# Interface edits in a minibinder against a DUF4440 domain-containing protein

The target is a DUF4440 domain-containing protein from Actinomycetota.

Target sequence: MSAQDDAELVRRGYEAFIAGDMEWLNEHLHENVVWHVPGHNVTSGDYRGREDVLGFFAKAVQLALPEFEMHDIVASDDHVVALTTIRWRRNDNGETFQDRIGQVFHLLEGQVVEVWTMGEDLAGYDRFLEGAPA

Starting binder sequence: MKTFKLYVKFESNDEEYEFSFTIDADDEEEALKFADPFKDVVEKGAKNNPDSSLKLNGEIVKLVKDDDDDDDDVYVVEVDDDDDDDD

The two are predicted to dock like this:
Amino acid sequence: MSAQDDAELVRRGYEAFIAGDMEWLNEHLHENVVWHVPGHNVTSGDYRGREDVLGFFAKAVQLALPEFEMHDIVASDDHVVALTTIRWRRNDNGETFQDRIGQVFHLLEGQVVEVWTMGEDLAGYDRFLEGAPA
Amino acid sequence: MKTFKLYVKFESNDEEYEFSFTIDADDEEEALKFADPFKDVVEKGAKNNPDSSLKLNGEIVKLVKDDDDDDDDVYVVEVDDDDDDDD
Repeated sequence: MSAQDDAELVRRGYEAFIAGDMEWLNEHLHENVVWHVPGHNVTSGDYRGREDVLGFFAKAVQLALPEFEMHDIVASDDHVVALTTIRWRRNDNGETFQDRIGQVFHLLEGQVVEVWTMGEDLAGYDRFLEGAPA
Repeated sequence: MKTFKLYVKFESNDEEYEFSFTIDADDEEEALKFADPFKDVVEKGAKNNPDSSLKLNGEIVKLVKDDDDDDDDVYVVEVDDDDDDDD
């Protein structure tokens, strides 16, 4: 697949996540996928395998509704970097949080194999999730 | 195993981003390998993504855990060390 195809796949991934399209997400995760979630909050840690990663997606959306504003998306031979503003609203109390984040995706044959997340205020996200049910 | 904090600066559409992430690694060399994907994307990505204006603003910054007097033009950011230095 070309770098342009990889970038488009990642862009569609953000759309699928917002739409709750778990079938599309499952189809485009590699069976050995690893998703690294930074920080020290109820969602932090490494998620391994499709089921574990989809579980993380479901937990995150149960805690807070996300919105993404895409600023840029750039692909190399096998990696994609997406720069976004993510805005969260907690489902239990309506509190909001936003951060500018970068996510790095490693792709193999049209499937995501590994993901890293960077942020400008990761500690703020940890605080935003304080008191959330596990 | 130690915790490192790395900073990466990007510029896109006249906006500057300064991201950080934390990683657990055995040493600085292992920690810096996490910067390799970003370097690869910047070097190759502009050709493959004509609608993007992504630029690496300077070199990817390595995280310095201590106040070692190493040199150079590398952008250096100090962080609190592991022994709970409270000031």

Each effect reported here rests on how a structure prediction model rates the interface, so structures and outcomes alike are computed, not measured.

## The binder's first strand and helix

Trial 1 changes F to L at position 10, in the binder's first strand, and gives a better predicted binder. F10 only grazes the target's M118, and L10 makes similarly faint contact with the target's L83. These contacts do not explain the gain, although a smaller hydrophobic side chain may fit more easily here. The variant becomes the working design.

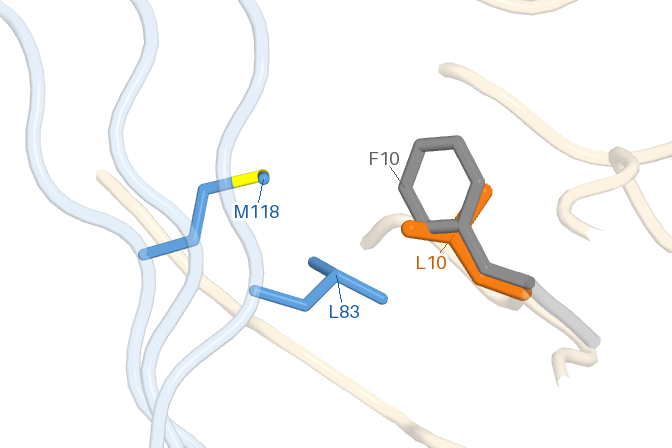
F to L at position 10, with the old side chain in gray, the new one in orange, and target residues L83 and M118 in blue. Here and below, any dashes link polar atoms that lie close in one sampled model; the text goes by what most predictions agree on, which may be fewer bonds.

Trial 2 combines L to F at position 10 with F to K at position 38, in the helix. Predicted affinity is lower, and neither edit is kept. F38 lies against the target's V81, V104 and M118, whereas the variant cannot be placed reliably. Lysine plausibly suits that hydrophobic patch poorly, but undoing the previous gain could also account for the loss.

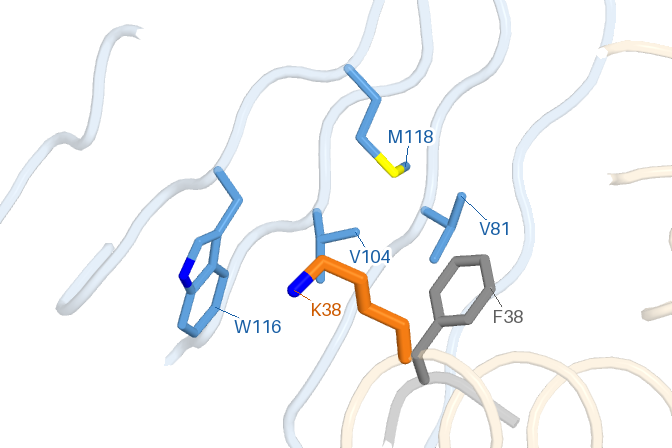
F to K at position 38, with target residues V81, V104, W116 and M118.

Trial 3 pairs F to Q at position 38 with S to D at position 53, in a loop, and is predicted to be tolerated. Of the three hydrophobic target partners, Q38 retains only V104. S53 lightly brushes the target's D72, and D53 brings a like charge near it. Both changes look unfavorable, so the contacts leave the neutral result unexplained. The working design stays as it is.

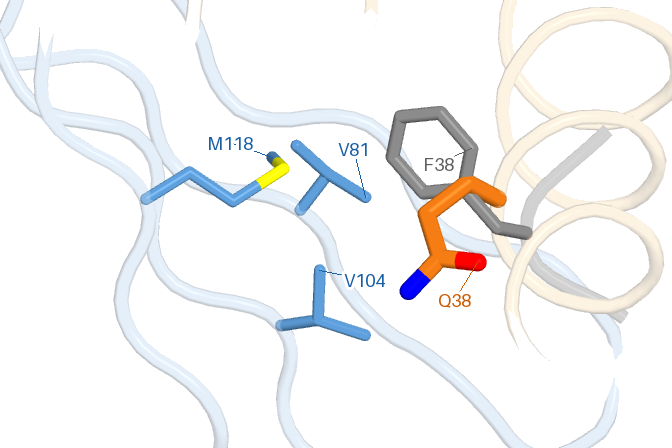
F to Q at position 38, with target residues V81, V104 and M118.

In trial 4, S to L at position 12, in the first strand, is predicted to be damaging. S12 forms a hydrogen bond with the target's D72, and with leucine there the model finds no dependable binding arrangement. The likely cause is the exchange of a small hydrogen bond donor for a bulky nonpolar group beside a carboxylate. S12 is retained.

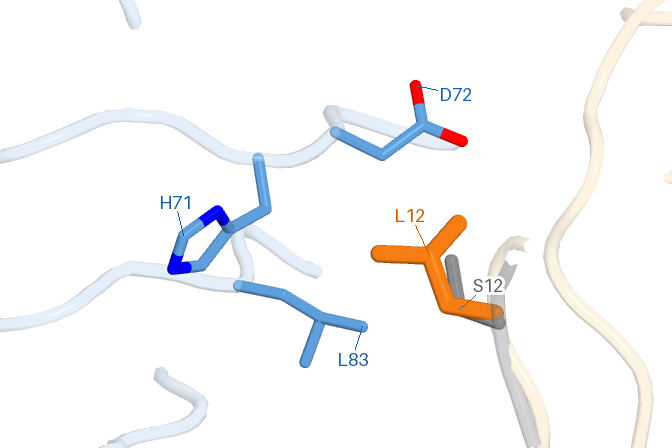
S to L at position 12, with target residues H71, D72 and L83.

## The strand pairing and the helix face

Trial 5 changes S to T at position 20, in the second strand, and leaves predicted affinity about the same. S20 pairs backbone to backbone with the target's G119, while T20, in a shifted pose, bonds through its backbone to the target's E120. The binder's E15 and E16 lose their bonds to target R100, and its Y17 leaves target L83. In return, the binder's E18 backbone bonds to R100, and its F21 reaches target I101 and G102. Gains and losses appear to balance, and the edit is not adopted.

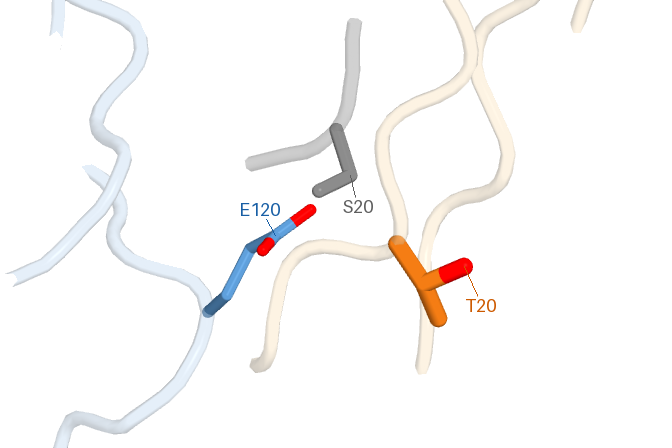
S to T at position 20, with target residue E120 and the old binder superimposed on the new pose.

Trial 6, G to M at position 45 in the helix, is predicted to be tolerated. Glycine scarcely reaches the target's V74, A75 and S76, whereas methionine rests against these and also H79, V80 and V81. Elsewhere, the binder's P37 loses contact with target H79, and its S53 replaces S52 in bonding to target D72. The wider contact brings no net benefit, perhaps because the helix must adjust to the long side chain, and G45 stays.

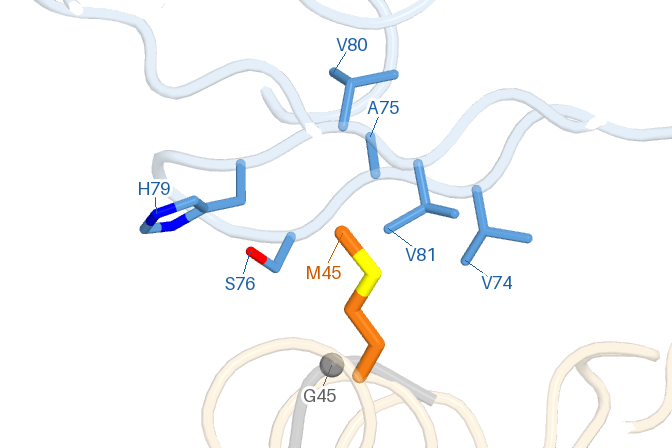
G to M at position 45, with target residues V74, A75, S76, H79, V80 and V81 and the old binder superimposed on the new pose.

Trial 7 makes two edits, E to R at position 18 in the second strand and G to N at position 45. By the model, the variant is about as likely to bind as the working design. Residue 18 keeps its hydrogen bond to the target's E120, presumably because a backbone bond can survive a charge reversal. N45 settles against target V74 and the binder's K44 against target D77, while the binder's P37 and S52 again lose their contacts. Neither edit is carried forward.

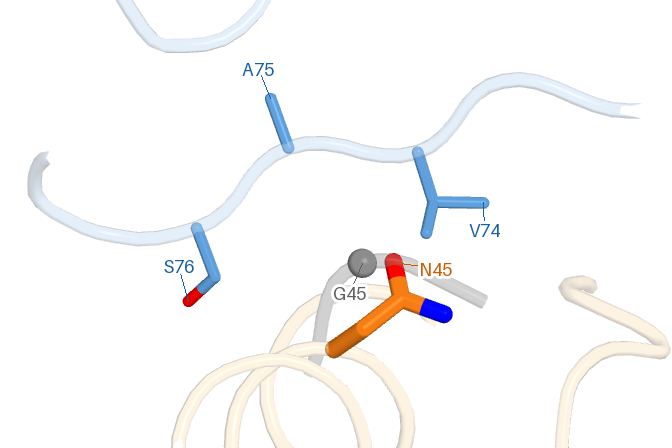
G to N at position 45, with target residues V74, A75 and S76.

Trial 8 joins E to K at position 15, in the second strand, with K to M at position 44, in the helix. Predicted affinity is far lower, and both are discarded. E15 forms a salt bridge with the target's R100, while K44 only skims the target's S76 and D77. The variant has no trustworthy placement. Setting a positive charge opposite R100 is the more plausible cause, but the trial does not separate the edits.

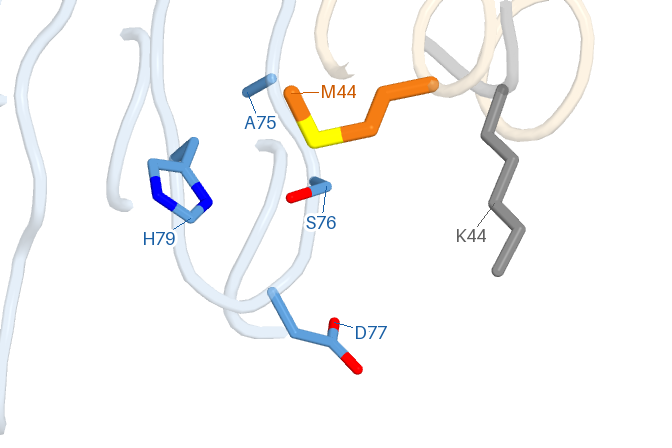
K to M at position 44, with target residues A75, S76, D77 and H79.

Trial 9 combines S to L at position 12 with F to K at position 21, in the second strand, and yields a poorer predicted binder. In the working design, S12 bonds to target D72 and F21 leans on target M118, but the variant's contacts are too uncertain to describe. Since L12 alone is already predicted to be damaging, the effect of K21 remains unknown. Both edits are dropped.

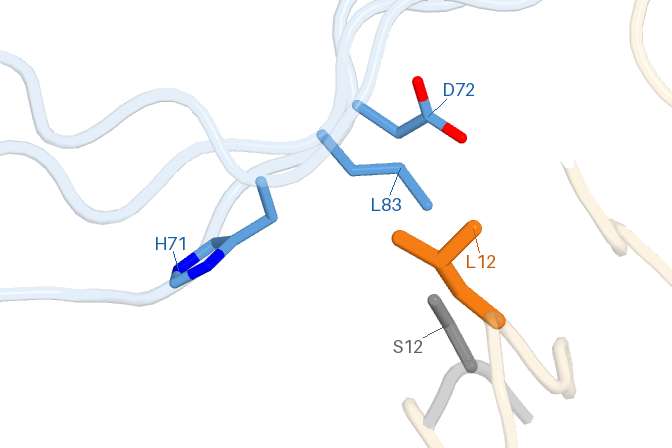
S to L at position 12, shown beside the target's H71, D72 and L83.

Trial 10 changes F to T at position 21 and is predicted to be advantageous. Threonine preserves the contact that phenylalanine makes with the target's M118 and adds a hydrogen bond to the backbone of target T117. It probably suits this site because it favors strand geometry and offers both a methyl group and a hydroxyl. T21 joins L10 in the working design.

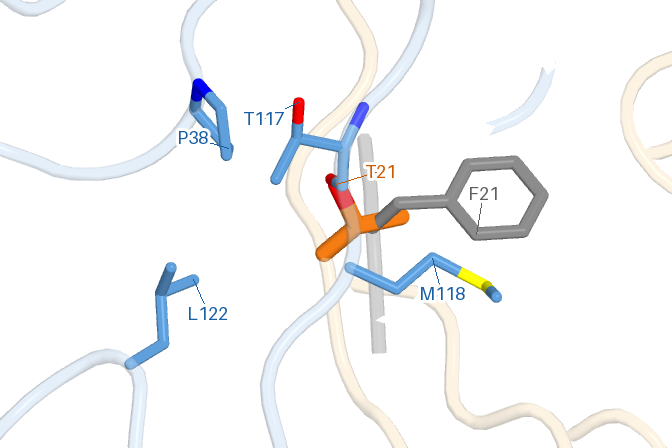
F to T at position 21, with target residues P38, T117, M118 and L122.

## Polar contacts with the target's R100, E120, S76 and D72

In trial 11, E to R at position 16, in the second strand, has little effect on predicted affinity. Both residues bond to the target's R100 through their backbone, which suggests that side chain charge matters little at this position. The working design keeps E16.

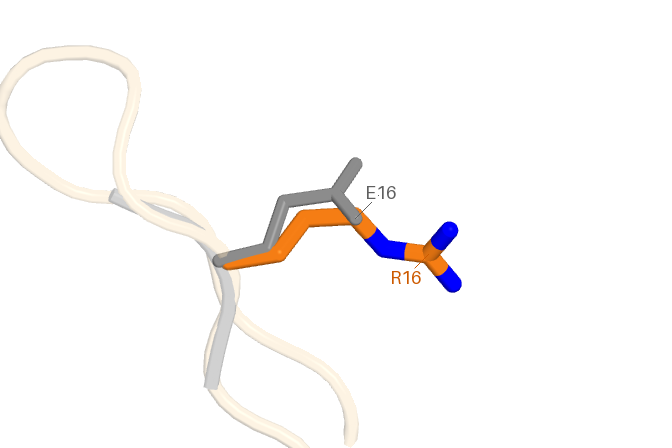
E to R at position 16, with no target residue near enough to be drawn.

Trial 12 changes E to Q at position 16 and I to V at position 23, both in the second strand, and the pair is predicted to be tolerated. Q16 maintains the backbone bond to target R100. I23 has only a glancing contact with target W116, and the shorter V23 has no consistent partner, so little appears to be given up. Neither edit is adopted.

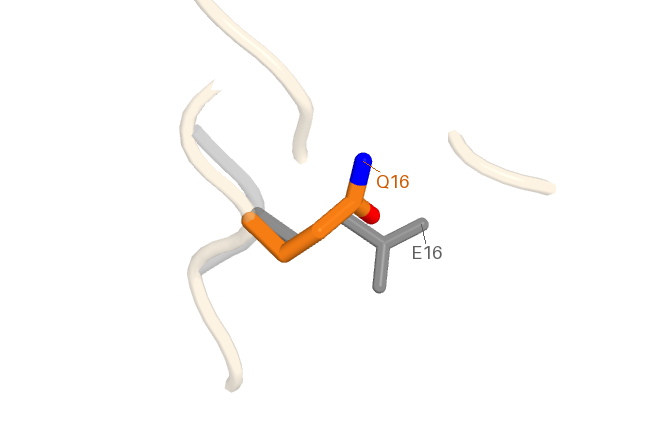
E to Q at position 16, where no target residue lies close enough to be shown.

Trial 13 couples E to N at position 18 with D to N at position 40, in the helix, and gives a comparable predicted binder. N18 preserves the backbone bond to target E120. D40 forms a hydrogen bond with target S76 but sits near the negative target D78, whereas N40 merely brushes S76. Relief of repulsion may offset the lost bond. The working design is unchanged.

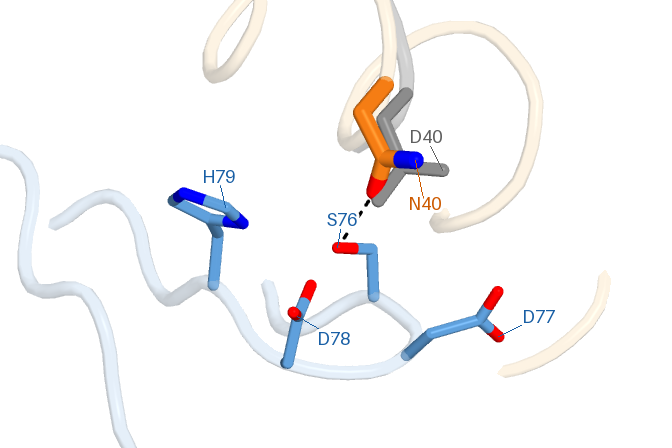
D to N at position 40, with target residues S76, D77, D78 and H79.

Trial 14, S to D at position 52 in a loop, leaves predicted affinity essentially level. S52 forms a hydrogen bond with the target's D72, while D52 makes no lasting target contact. The binder's N13 takes up a bond to D72 instead, which may compensate. The edit is set aside.

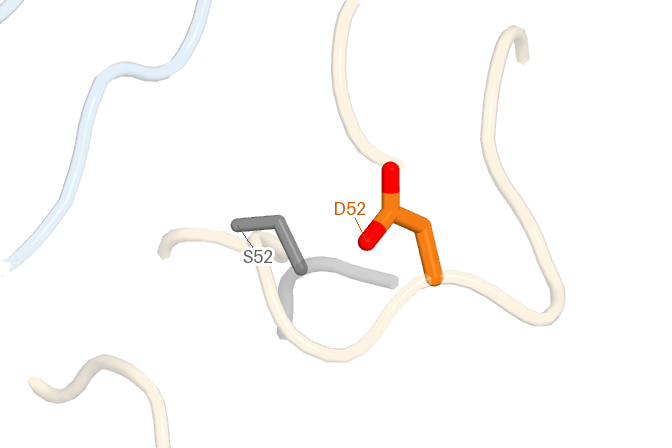
S to D at position 52, with the old binder superimposed on the new pose and no target residue near enough to be drawn.

## The surfaces around the target's W116 and V74

Trial 15 changes S to V at position 20 and F to L at position 34, in the helix. By the model, the variant is far less likely to bind, and neither edit is kept. S20 pairs with the backbone of target G119 and F34 covers target V104 and W116, but no convincing complex emerges for the variant. Valine may disturb the pairing, although the similarly shaped threonine is tolerated, or leucine may cover the hydrophobic surface less well. The two effects cannot be separated.

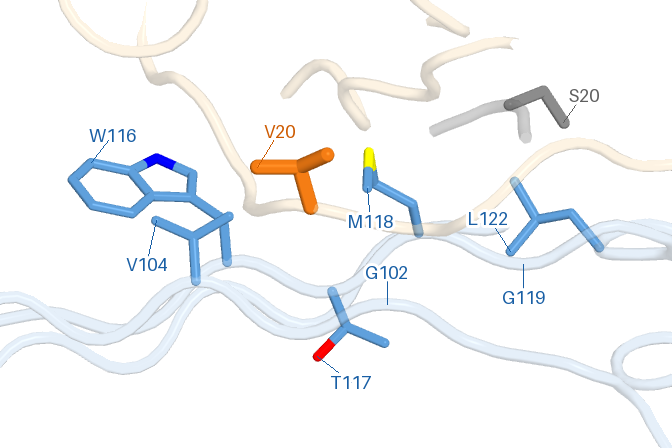
S to V at position 20, superimposed on the earlier pose, with target residues including V104, W116, M118 and G119.

Trial 16 changes P to W at position 37 and G to A at position 45, both in the helix. Predicted affinity is far higher, and both enter the working design. P37 contacts the target's H79 and V104, while W37 lies against its H79 and W116. A45 turns a faint contact with target V74 and A75 into a closer fit. The binder's N48 and L54 gain contacts with target S76 and L83, respectively. Its D40 loses both the S76 bond and the proximity to target D78, and its V41 leaves target V81. Added aromatic surface and a steadier helix, relieved of a proline and a glycine, may both contribute, but neither edit is tested alone.

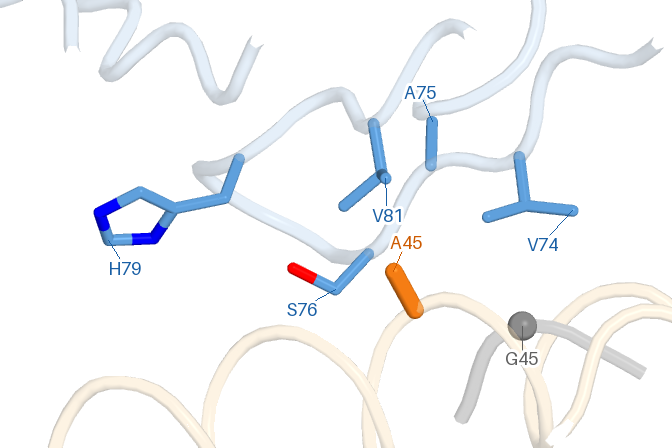
G to A at position 45, with target residues V74, A75, S76, H79 and V81 and the old binder superimposed on the new pose.

## The interface as a whole

The best design overall carries L10, T21, W37 and A45. It is a far better predicted binder than the starting design, and its interface is modelled with confidence.

Final binder sequence: MKTFKLYVKLESNDEEYEFSTTIDADDEEEALKFADWFKDVVEKAAKNNPDSSLKLNGEIVKLVKDDDDDDDDVYVVEVDDDDDDDD

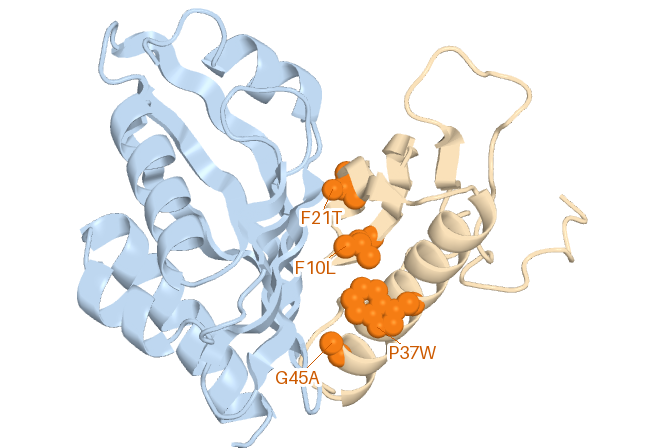
The final complex, with the target in pale blue, the binder in pale orange, and side chains that differ from the start as orange spheres.

The predictions favor a binder strand that makes backbone hydrogen bonds to the target's R100, G119 and E120. Along it, the binder's Y17 and F19 supply aromatic contact around target L83, the acidic E15 meets R100, and the small, polar T21 is preferred to phenylalanine. Binder positions 16 and 18, which bond through the backbone, accept neutral or positive side chains.

On the helix, the favored design sets aromatic residues at positions 34, 37 and 38 against the target's H79, V104, W116 and M118, although glutamine is tolerated at 38. It has alanine at 45, facing target V74 and A75, where larger side chains show no gain. Outside the helix, leucine is preferred to phenylalanine at binder position 10, and serine at 12 provides a hydrogen bond to target D72.

The predictions argue most directly against a bulky nonpolar residue such as leucine at position 12. They also disfavor the binder combinations K15 with M44, V20 with L34, and F10 with K38, though each edit's share in those losses is unresolved.